# Comparing nanobody variants against a plant BRCT domain

The starting design was a nanobody modelled against loops and helices of the BRCT domain of Arabidopsis thaliana protein At4g02110. All structures and effects on binding described here came from computer prediction, not from experiment.

Target sequence: LPPKTYSGVKFALVGFNPIHGNSLRSKLVSGGGVDVGQFTQSCTHLIVDKLLYDDPICVAARNSGKVVVTGSWVDHSFDIGMLDNANSILY

Starting nanobody: EVQLVESGGGLVQPGRSLTLSCAASGSTSRINAGGWYRQAPGKQRELVAAIAEEFTGYADSVKGRFTISRDNAKNSIYLQMNSLRPEDTALYYCARSDLGDGRKIYWGQGTQVTVSS

Backbone model:
Amino acid sequence: LPPKTYSGVKFALVGFNPIHGNSLRSKLVSGGGVDVGQFTQSCTHLIVDKLLYDDPICVAARNSGKVVVTGSWVDHSFDIGMLDNANSILY
Amino acid sequence: EVQLVESGGGLVQPGRSLTLSCAASGSTSRINAGGWYRQAPGKQRELVAAIAEEFTGYADSVKGRFTISRDNAKNSIYLQMNSLRPEDTALYYCARSDLGDGRKIYWGQGTQVTVSS
């Protein structure tokens, strides 16, 4: 069986239109990720449609030890079959 | 459209406390996150505190002295500022996030806090 790229990822999608959001969710879930629906204690990854300076949710997520990335991180990780390094995407 | 009103600023002596309030009105059903920022004369605006759900974040310079909180029934966030110092003097801004499709951050006009003998 192929490896599960997003195993251990518990994610919340923020800011996406339904079509793009459903596409990302399909990739994440098929790769072993769990959609937690909202930013909760169990969330490991906050996935945002775009990075905005001074966005309170991103500040709170980072301070709580959560990974904050964009949809590009999901797409690239899917393409390479492993979790991508998000340093160049993160703020 | 969302309007934010800050209140609670003023002139206080060092070591004293203030509570800032930020009430949101208008189309507030999607306002899920908020924060406080400050700008002193000649400096860039900086984060003070942010809140989303039960999670908070603070600037290092205010940790242990300032507390952000939220009252969803009043559509308000608060900043409790204890042990105030002259370097806390600034114009304090409330920000709130619309987390829906197209994400937008709303800003208040600011409330002045002056800490001086």
């Amino acid at each position: 069986l192929p490896p599960k790229t997003y195993s251990g990822v518990k994610f919340a999608l923020v800011g996406f239109n339904p079509i793009h959001g459903n596409s990302l969710r399909s990739k994440l879930v098929s790769g072993g990720g769990v959609d937690v629906g909202q930013f909760t204690q169990s969330c490991t990854h906050l996935i945002v449609d775009k990075l905005l300076y001074d966005d309170p949710i991103c500040v709170a997520a980072r301070n709580s030890g959560k990974v904050v990335v964009t949809g590009s991180w999901v797409d690239h990780s899917f393409d390479i079959g492993m979790l991508d390094n998000a340093n160049s995407i993160l703020y | 459209e969302v309007q934010l009103v800050e209140s609670g600023g003023g002139l206080v002596q060092p070591g004293r406390s203030l509570t800032l309030s930020c009430a949101a009105s208008g189309s507030t059903s999607r306002i899920n996150a908020g924060g406080w920022y400050r700008q002193a004369p000649g400096k860039q605006r900086e984060l003070v505190a942010a809140i989303a759900e039960e999670f908070t974040g603070y600037a290092d310079s205010v940790k242990g002295r300032f507390t952000i909180s939220r009252d969803n029934a009043k559509n308000s966030i608060y900043l409790q500022m204890n042990s105030l110092r002259p370097e806390d003097t600034a114009l304090y801004y409330c920000a709130r996030s619309d987390l829906g499709d197209g994400r937008k951050i709303y800003w208040g006009q600011g409330t002045q806090v002056t800490v001086s003998s």

Numbering runs sequentially along each chain, without an antibody scheme, and residues belong to the nanobody unless marked as the target's.

Ala33 in CDR1 and Ala50 in CDR2 sat against the target helix bearing Pro56, Ile57 and Val59, while Phe55 covered a patch around target Phe39. In CDR3, Leu99 touched target Val14 and Ile57, and Arg103 formed salt bridges with target Asp49 and Asp55.

## Round 1: I105M

I105M scored above the start and became the running best. This CDR3 side chain had rested on target Leu52 and Asp55; as methionine it met Asp55 and Pro56. A flexible, unbranched chain may have fitted the proline ring more easily.

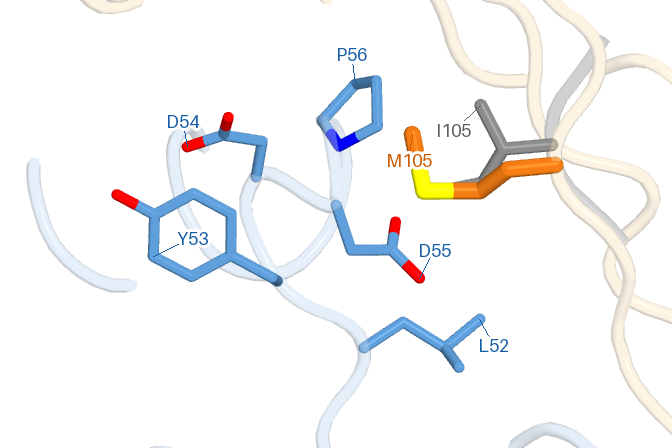
I105M beside target Leu52, Asp55 and Pro56, with the old side chain gray, the new one orange and the target blue. Throughout, dashed lines are the polar contacts of just the one model drawn; a bond that most other predictions lack is treated as absent in the text.

## Round 2: E53G

E53G ranked level with the running best and was not kept. Glycine gave up the contact between Glu53, in CDR2, and target Phe39, which apparently offered little net benefit.

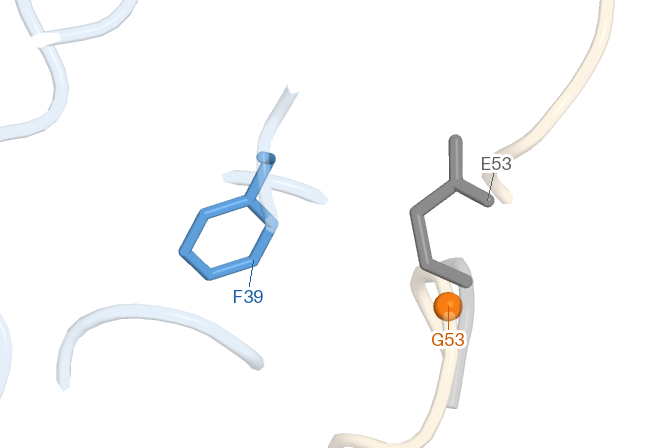
E53G beside target Phe39.

## Round 3: G34L

G34L left predicted binding about the same and was set aside. Glycine and leucine alike only grazed target Pro56, so the added bulk in CDR1 made no substantial contact of its own.

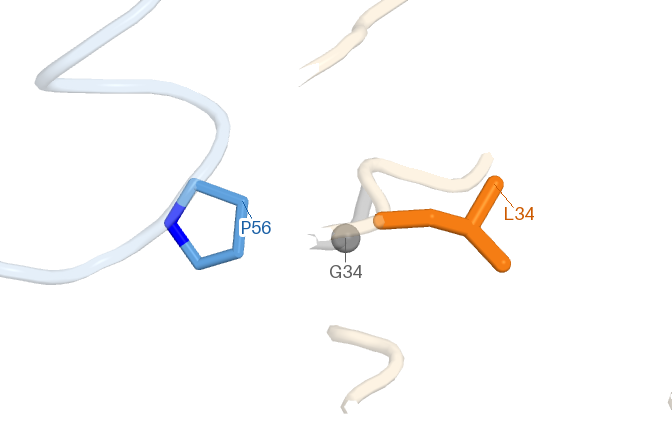
G34L near target Pro56.

## Round 4: Y58S

Y58S made no appreciable difference to the ranking, and the running best stood. Neither tyrosine nor serine at this CDR2 position touched the target consistently, which probably made the ring dispensable.

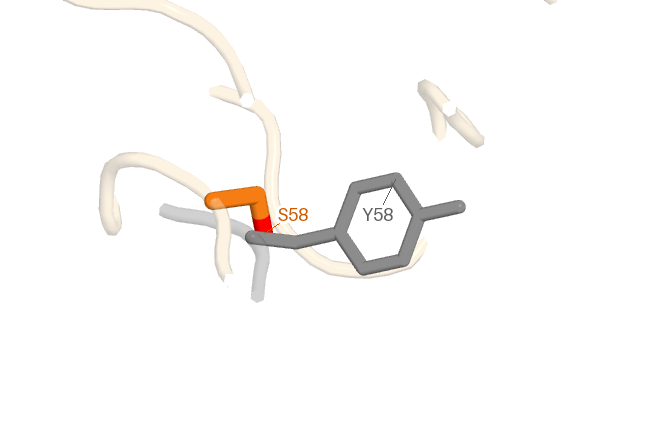
Y58S, with no target residue close enough to show.

## Round 5: G34M and L99Y

Together, G34M and L99Y were favored by the calculation, and both were carried forward. Tyr99 preserved leucine's packing against target Val14 and Ile57, and added hydrogen bonds to the target's Asp55 side chain and Ile57 backbone. Its own backbone paired with that of target Gly15. A ring tipped with a hydroxyl plausibly suited this partly greasy, partly polar site. Met34 only brushed target Pro56, but this round could not separate the two mutations.

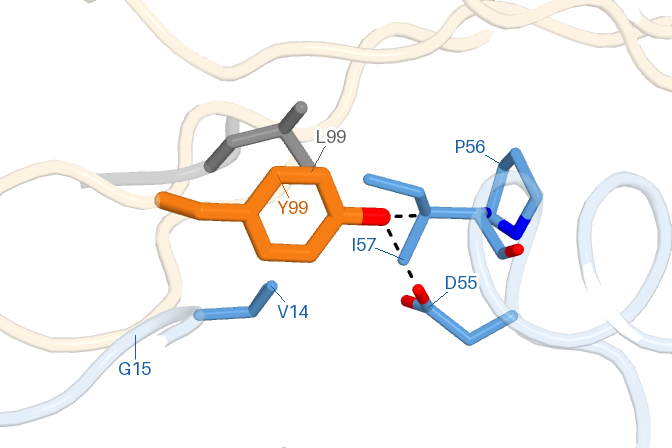
L99Y among target Val14, Gly15, Asp55 and Ile57.

## Round 6: E53F

E53F gave a poorer predicted binder and was dropped. Phenylalanine lay against target Phe39 as glutamate had, but the backbone bond between Tyr99 and target Gly15 disappeared. Accommodating the ring may have shifted the nanobody.

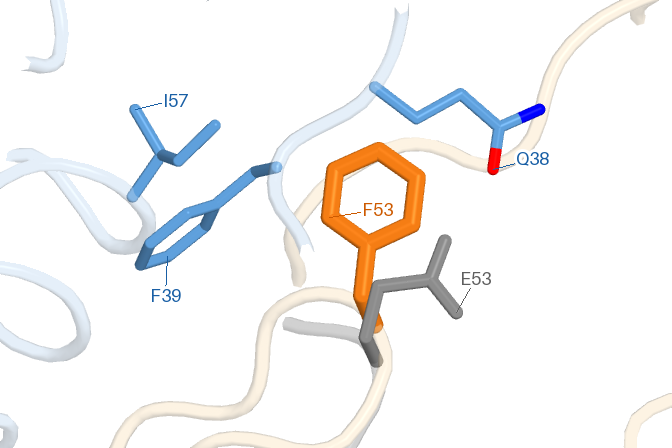
E53F near target Gln38, Phe39 and Ile57.

## Round 7: F55L

F55L scored on a par with the running best and was not adopted. Leucine retained the CDR2 contacts with target Phe39, Gln41 and Ser64 while losing Thr40 and Lys66. A smaller hydrophobic side chain seemed sufficient here.

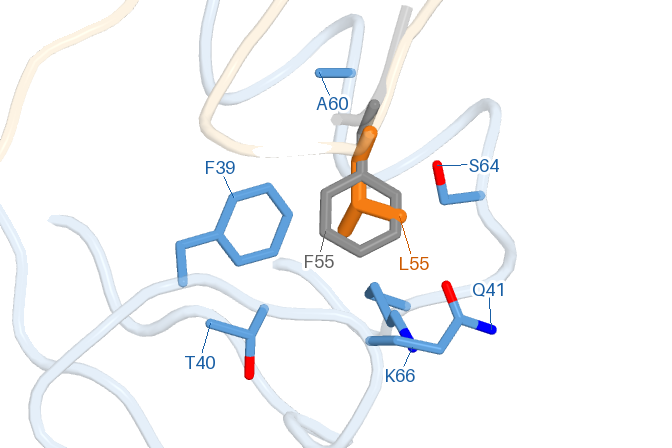
F55L with target Phe39, Thr40, Gln41, Ser64 and Lys66.

## Round 8: E53G

E53G, now in a design carrying Met34 and Tyr99, ranked better and joined the running best. Packing against target Phe39 dwindled to a light touch, and Arg103 gained a hydrogen bond to the backbone of target Lys50. Removing the side chain may have let the interface settle. The contrast with round 2 suggested that a mutation's effect can depend on the surrounding sequence.

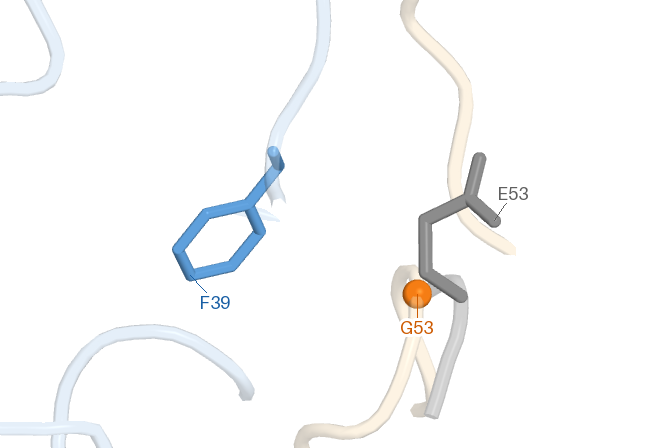
E53G next to target Phe39.

## Round 9: A50W and Y99F

The pair A50W and Y99F scored far below the running best and was discarded. The variant could not be placed reliably on the target, leaving its contacts unknown. Tryptophan may have been too large where Ala50 met target Pro56 and Val59, and phenylalanine lacked Tyr99's hydroxyl, but neither could be blamed alone.

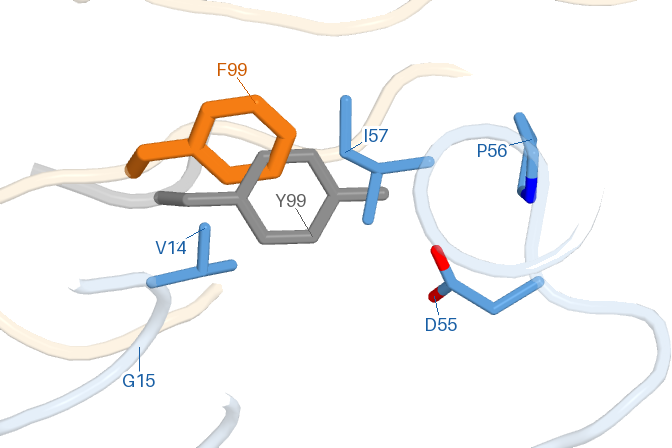
Y99F with target Val14, Asp55 and Ile57.

## Round 10: G102H

G102H was expected to reduce affinity and was rejected. Gly102 in CDR3 had shared a backbone hydrogen bond with target Phe16, whereas histidine merely skimmed target Gly15. The salt bridge from Arg103 to target Asp49 also went, suggesting that the loop's fit relied on glycine's flexibility.

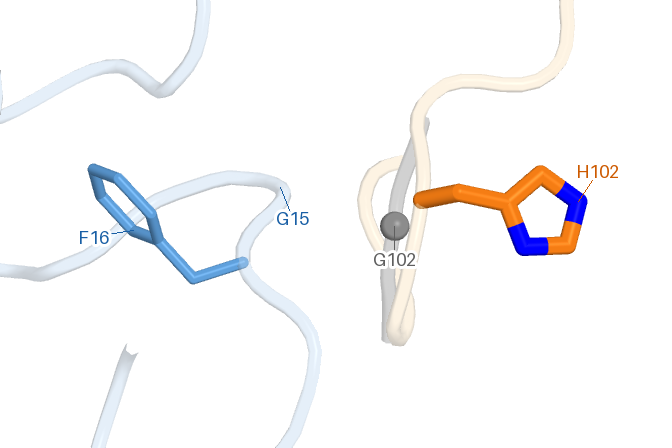
G102H beside target Gly15 and Phe16.

## Round 11: Y99L

The reversion Y99L ranked far worse, so tyrosine stayed. Leucine still touched target Val14 and Ile57 and kept the backbone bond to target Gly15, but lost the hydrogen bonds to target Asp55 and Ile57. With Met34 unchanged, this comparison isolated tyrosine's value and pointed to its polar contacts as a likely reason.

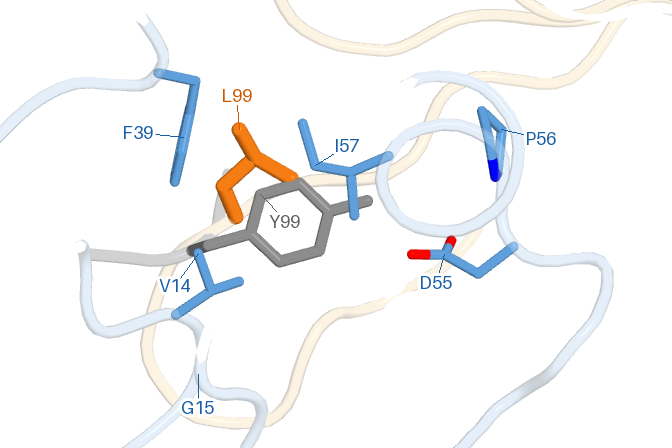
Y99L among target Val14, Gly15, Asp55 and Ile57.

## Round 12: A33F

The calculation strongly disfavored A33F, and it was not retained. Alanine had nestled against target Pro56 and Ile57; phenylalanine reached only Pro56, and Ala50 lost touch with target Val59. The ring probably needed more room than the helix allowed.

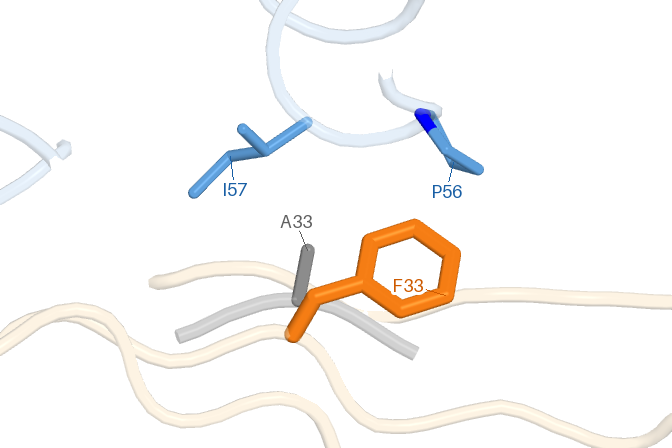
A33F against target Pro56 and Ile57.

## Round 13: R30S and Y99L

Combining R30S with Y99L produced a much poorer predicted binder, which was dropped. Serine lost the CDR1 contact with target Gln38, and leucine again forfeited the hydrogen bonds to target Asp55 and Ile57. Because Y99L alone had been so costly, the effect of R30S remained unclear.

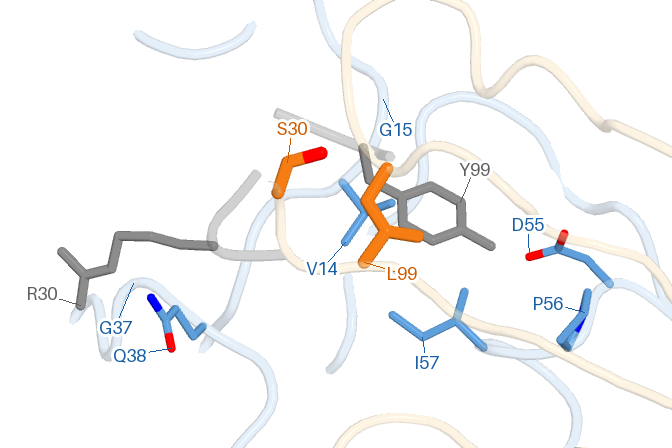
Y99L and R30S with target Val14, Gln38, Asp55 and Ile57.

## Round 14: R103Y

R103Y scored far below the running best, and arginine remained. Tyrosine touched target Leu52 and hydrogen-bonded to target Asp55, but replaced neither the salt bridges to target Asp49 and Asp55 nor the bond to the target's Lys50 backbone. This acidic patch appeared to call for a positive charge.

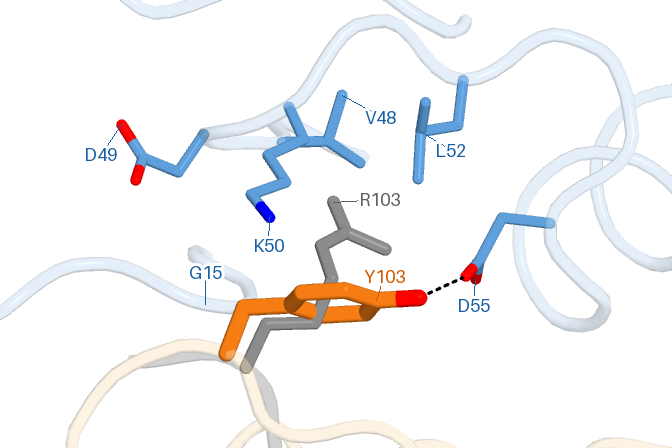
R103Y facing target Asp49, Lys50, Leu52 and Asp55.

## Round 15: A50Q and G53I

A50Q with G53I was heavily disfavored by the calculation and went no further. No dependable binding geometry emerged. Both mutations enlarged small CDR2 residues, one facing target Pro56 and Val59 and the other near target Phe39, so crowding at either site was plausible.

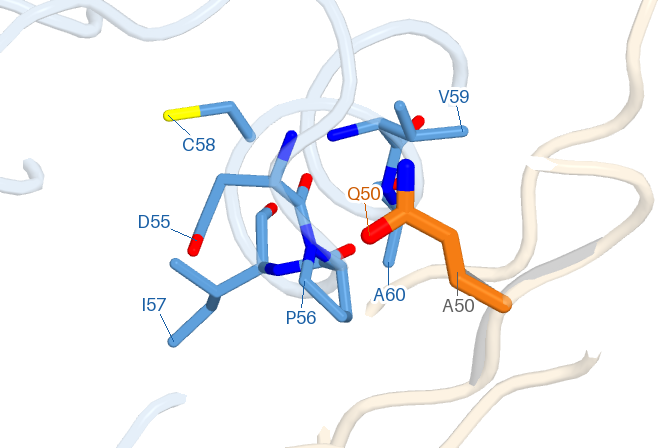
A50Q, overlaid on the earlier design's pose, near target Pro56 and Val59.

## Round 16: S97L and Y99L

S97L plus Y99L was expected to reduce affinity sharply, and neither was kept. In CDR3, Leu97 packed against target Pro56 and Ile57, where serine had only grazed Asp55 and Pro56. The extra hydrophobic contact apparently could not make up for losing Tyr99's polar bonds.

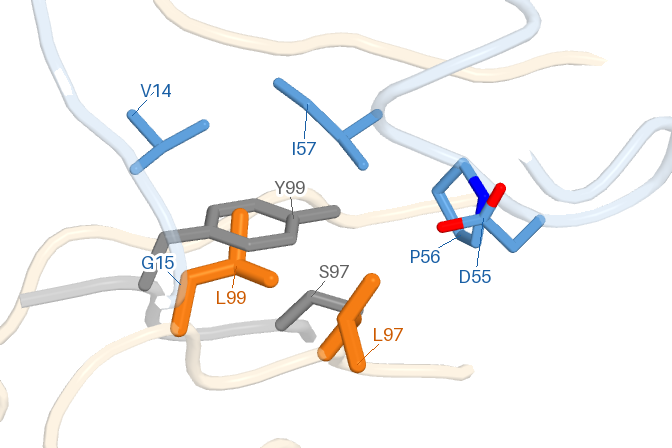
Y99L and S97L near target Gly15, Asp55, Pro56 and Ile57.

## Round 17: Y58I

With Y58I the ranking hardly moved, and the running best was unchanged. Tyrosine's faint contacts with target Val59 and Arg62 vanished, consistent with a position at the margin of the interface.

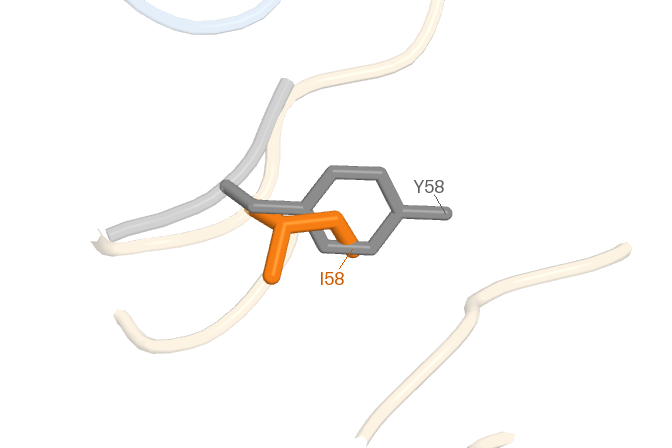
Y58I, with no target residue near enough to draw.

## Round 18: G53S

G53S ranked worse and was set aside. Serine turned glycine's slight contact with target Phe39 into a hydrogen bond to its backbone. However, Glu54 lost its bond to target Gln41, and Arg103 its salt bridge to target Asp49. These losses elsewhere may have outweighed the local gain.

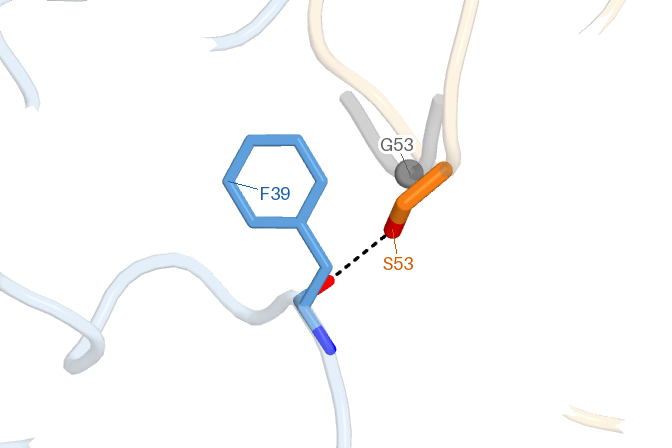
G53S beside target Phe39.

## Round 19: S97V and G102S

S97V and G102S together scored below the running best and were not adopted. Valine made firmer contact with target Pro56 than serine had, while Ser102 lacked glycine's backbone bond to target Phe16. That loss echoed G102H, though either mutation could have contributed.

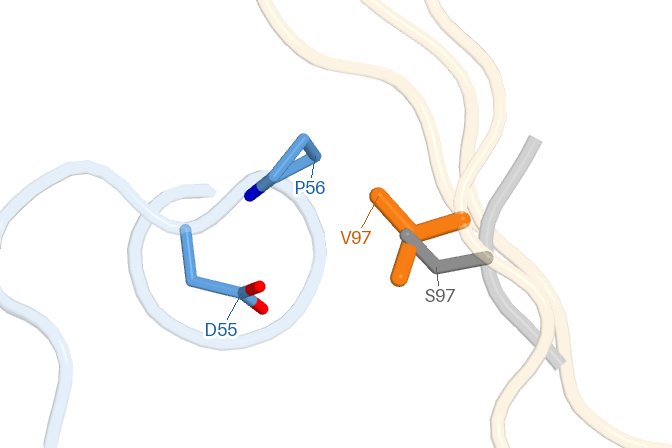
S97V beside target Asp55 and Pro56.

## The best design and what the target favored

The best design overall came from round 8 and carried G34M, E53G, L99Y and I105M. It ranked far better than the start, and its interface was predicted with moderate confidence.

Final sequence: EVQLVESGGGLVQPGRSLTLSCAASGSTSRINAMGWYRQAPGKQRELVAAIAGEFTGYADSVKGRFTISRDNAKNSIYLQMNSLRPEDTALYYCARSDYGDGRKMYWGQGTQVTVSS

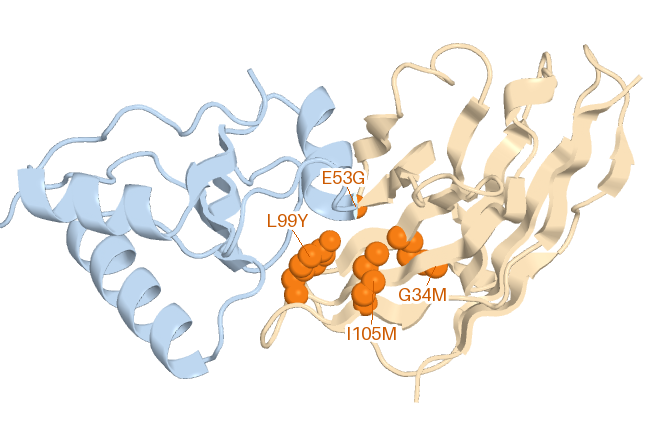
The final complex, with the target pale blue, the nanobody pale orange and side chains that differ from the start as orange spheres.

The predictions favored a CDR3 with tyrosine at 99, combining packing and hydrogen bonds around target Val14, Asp55 and Ile57, and arginine at 103, pairing with target Asp49 and Asp55. They preferred glycine at 102 beside the target backbone, and methionine over isoleucine at 105 against target Pro56.

Elsewhere they favored small residues: alanine at 33, glycine at 53 once Met34 and Tyr99 were present, and probably alanine at 50, which was only changed alongside other mutations. Position 55 accepted either phenylalanine or leucine against target Phe39, while 34 and 58 seemed tolerant.

By these calculations, a binder should avoid bulk where its alanines meet the target helix, keep its positive charge at the acidic patch, and not trade Tyr99's hydrogen bonds for hydrophobic contact alone.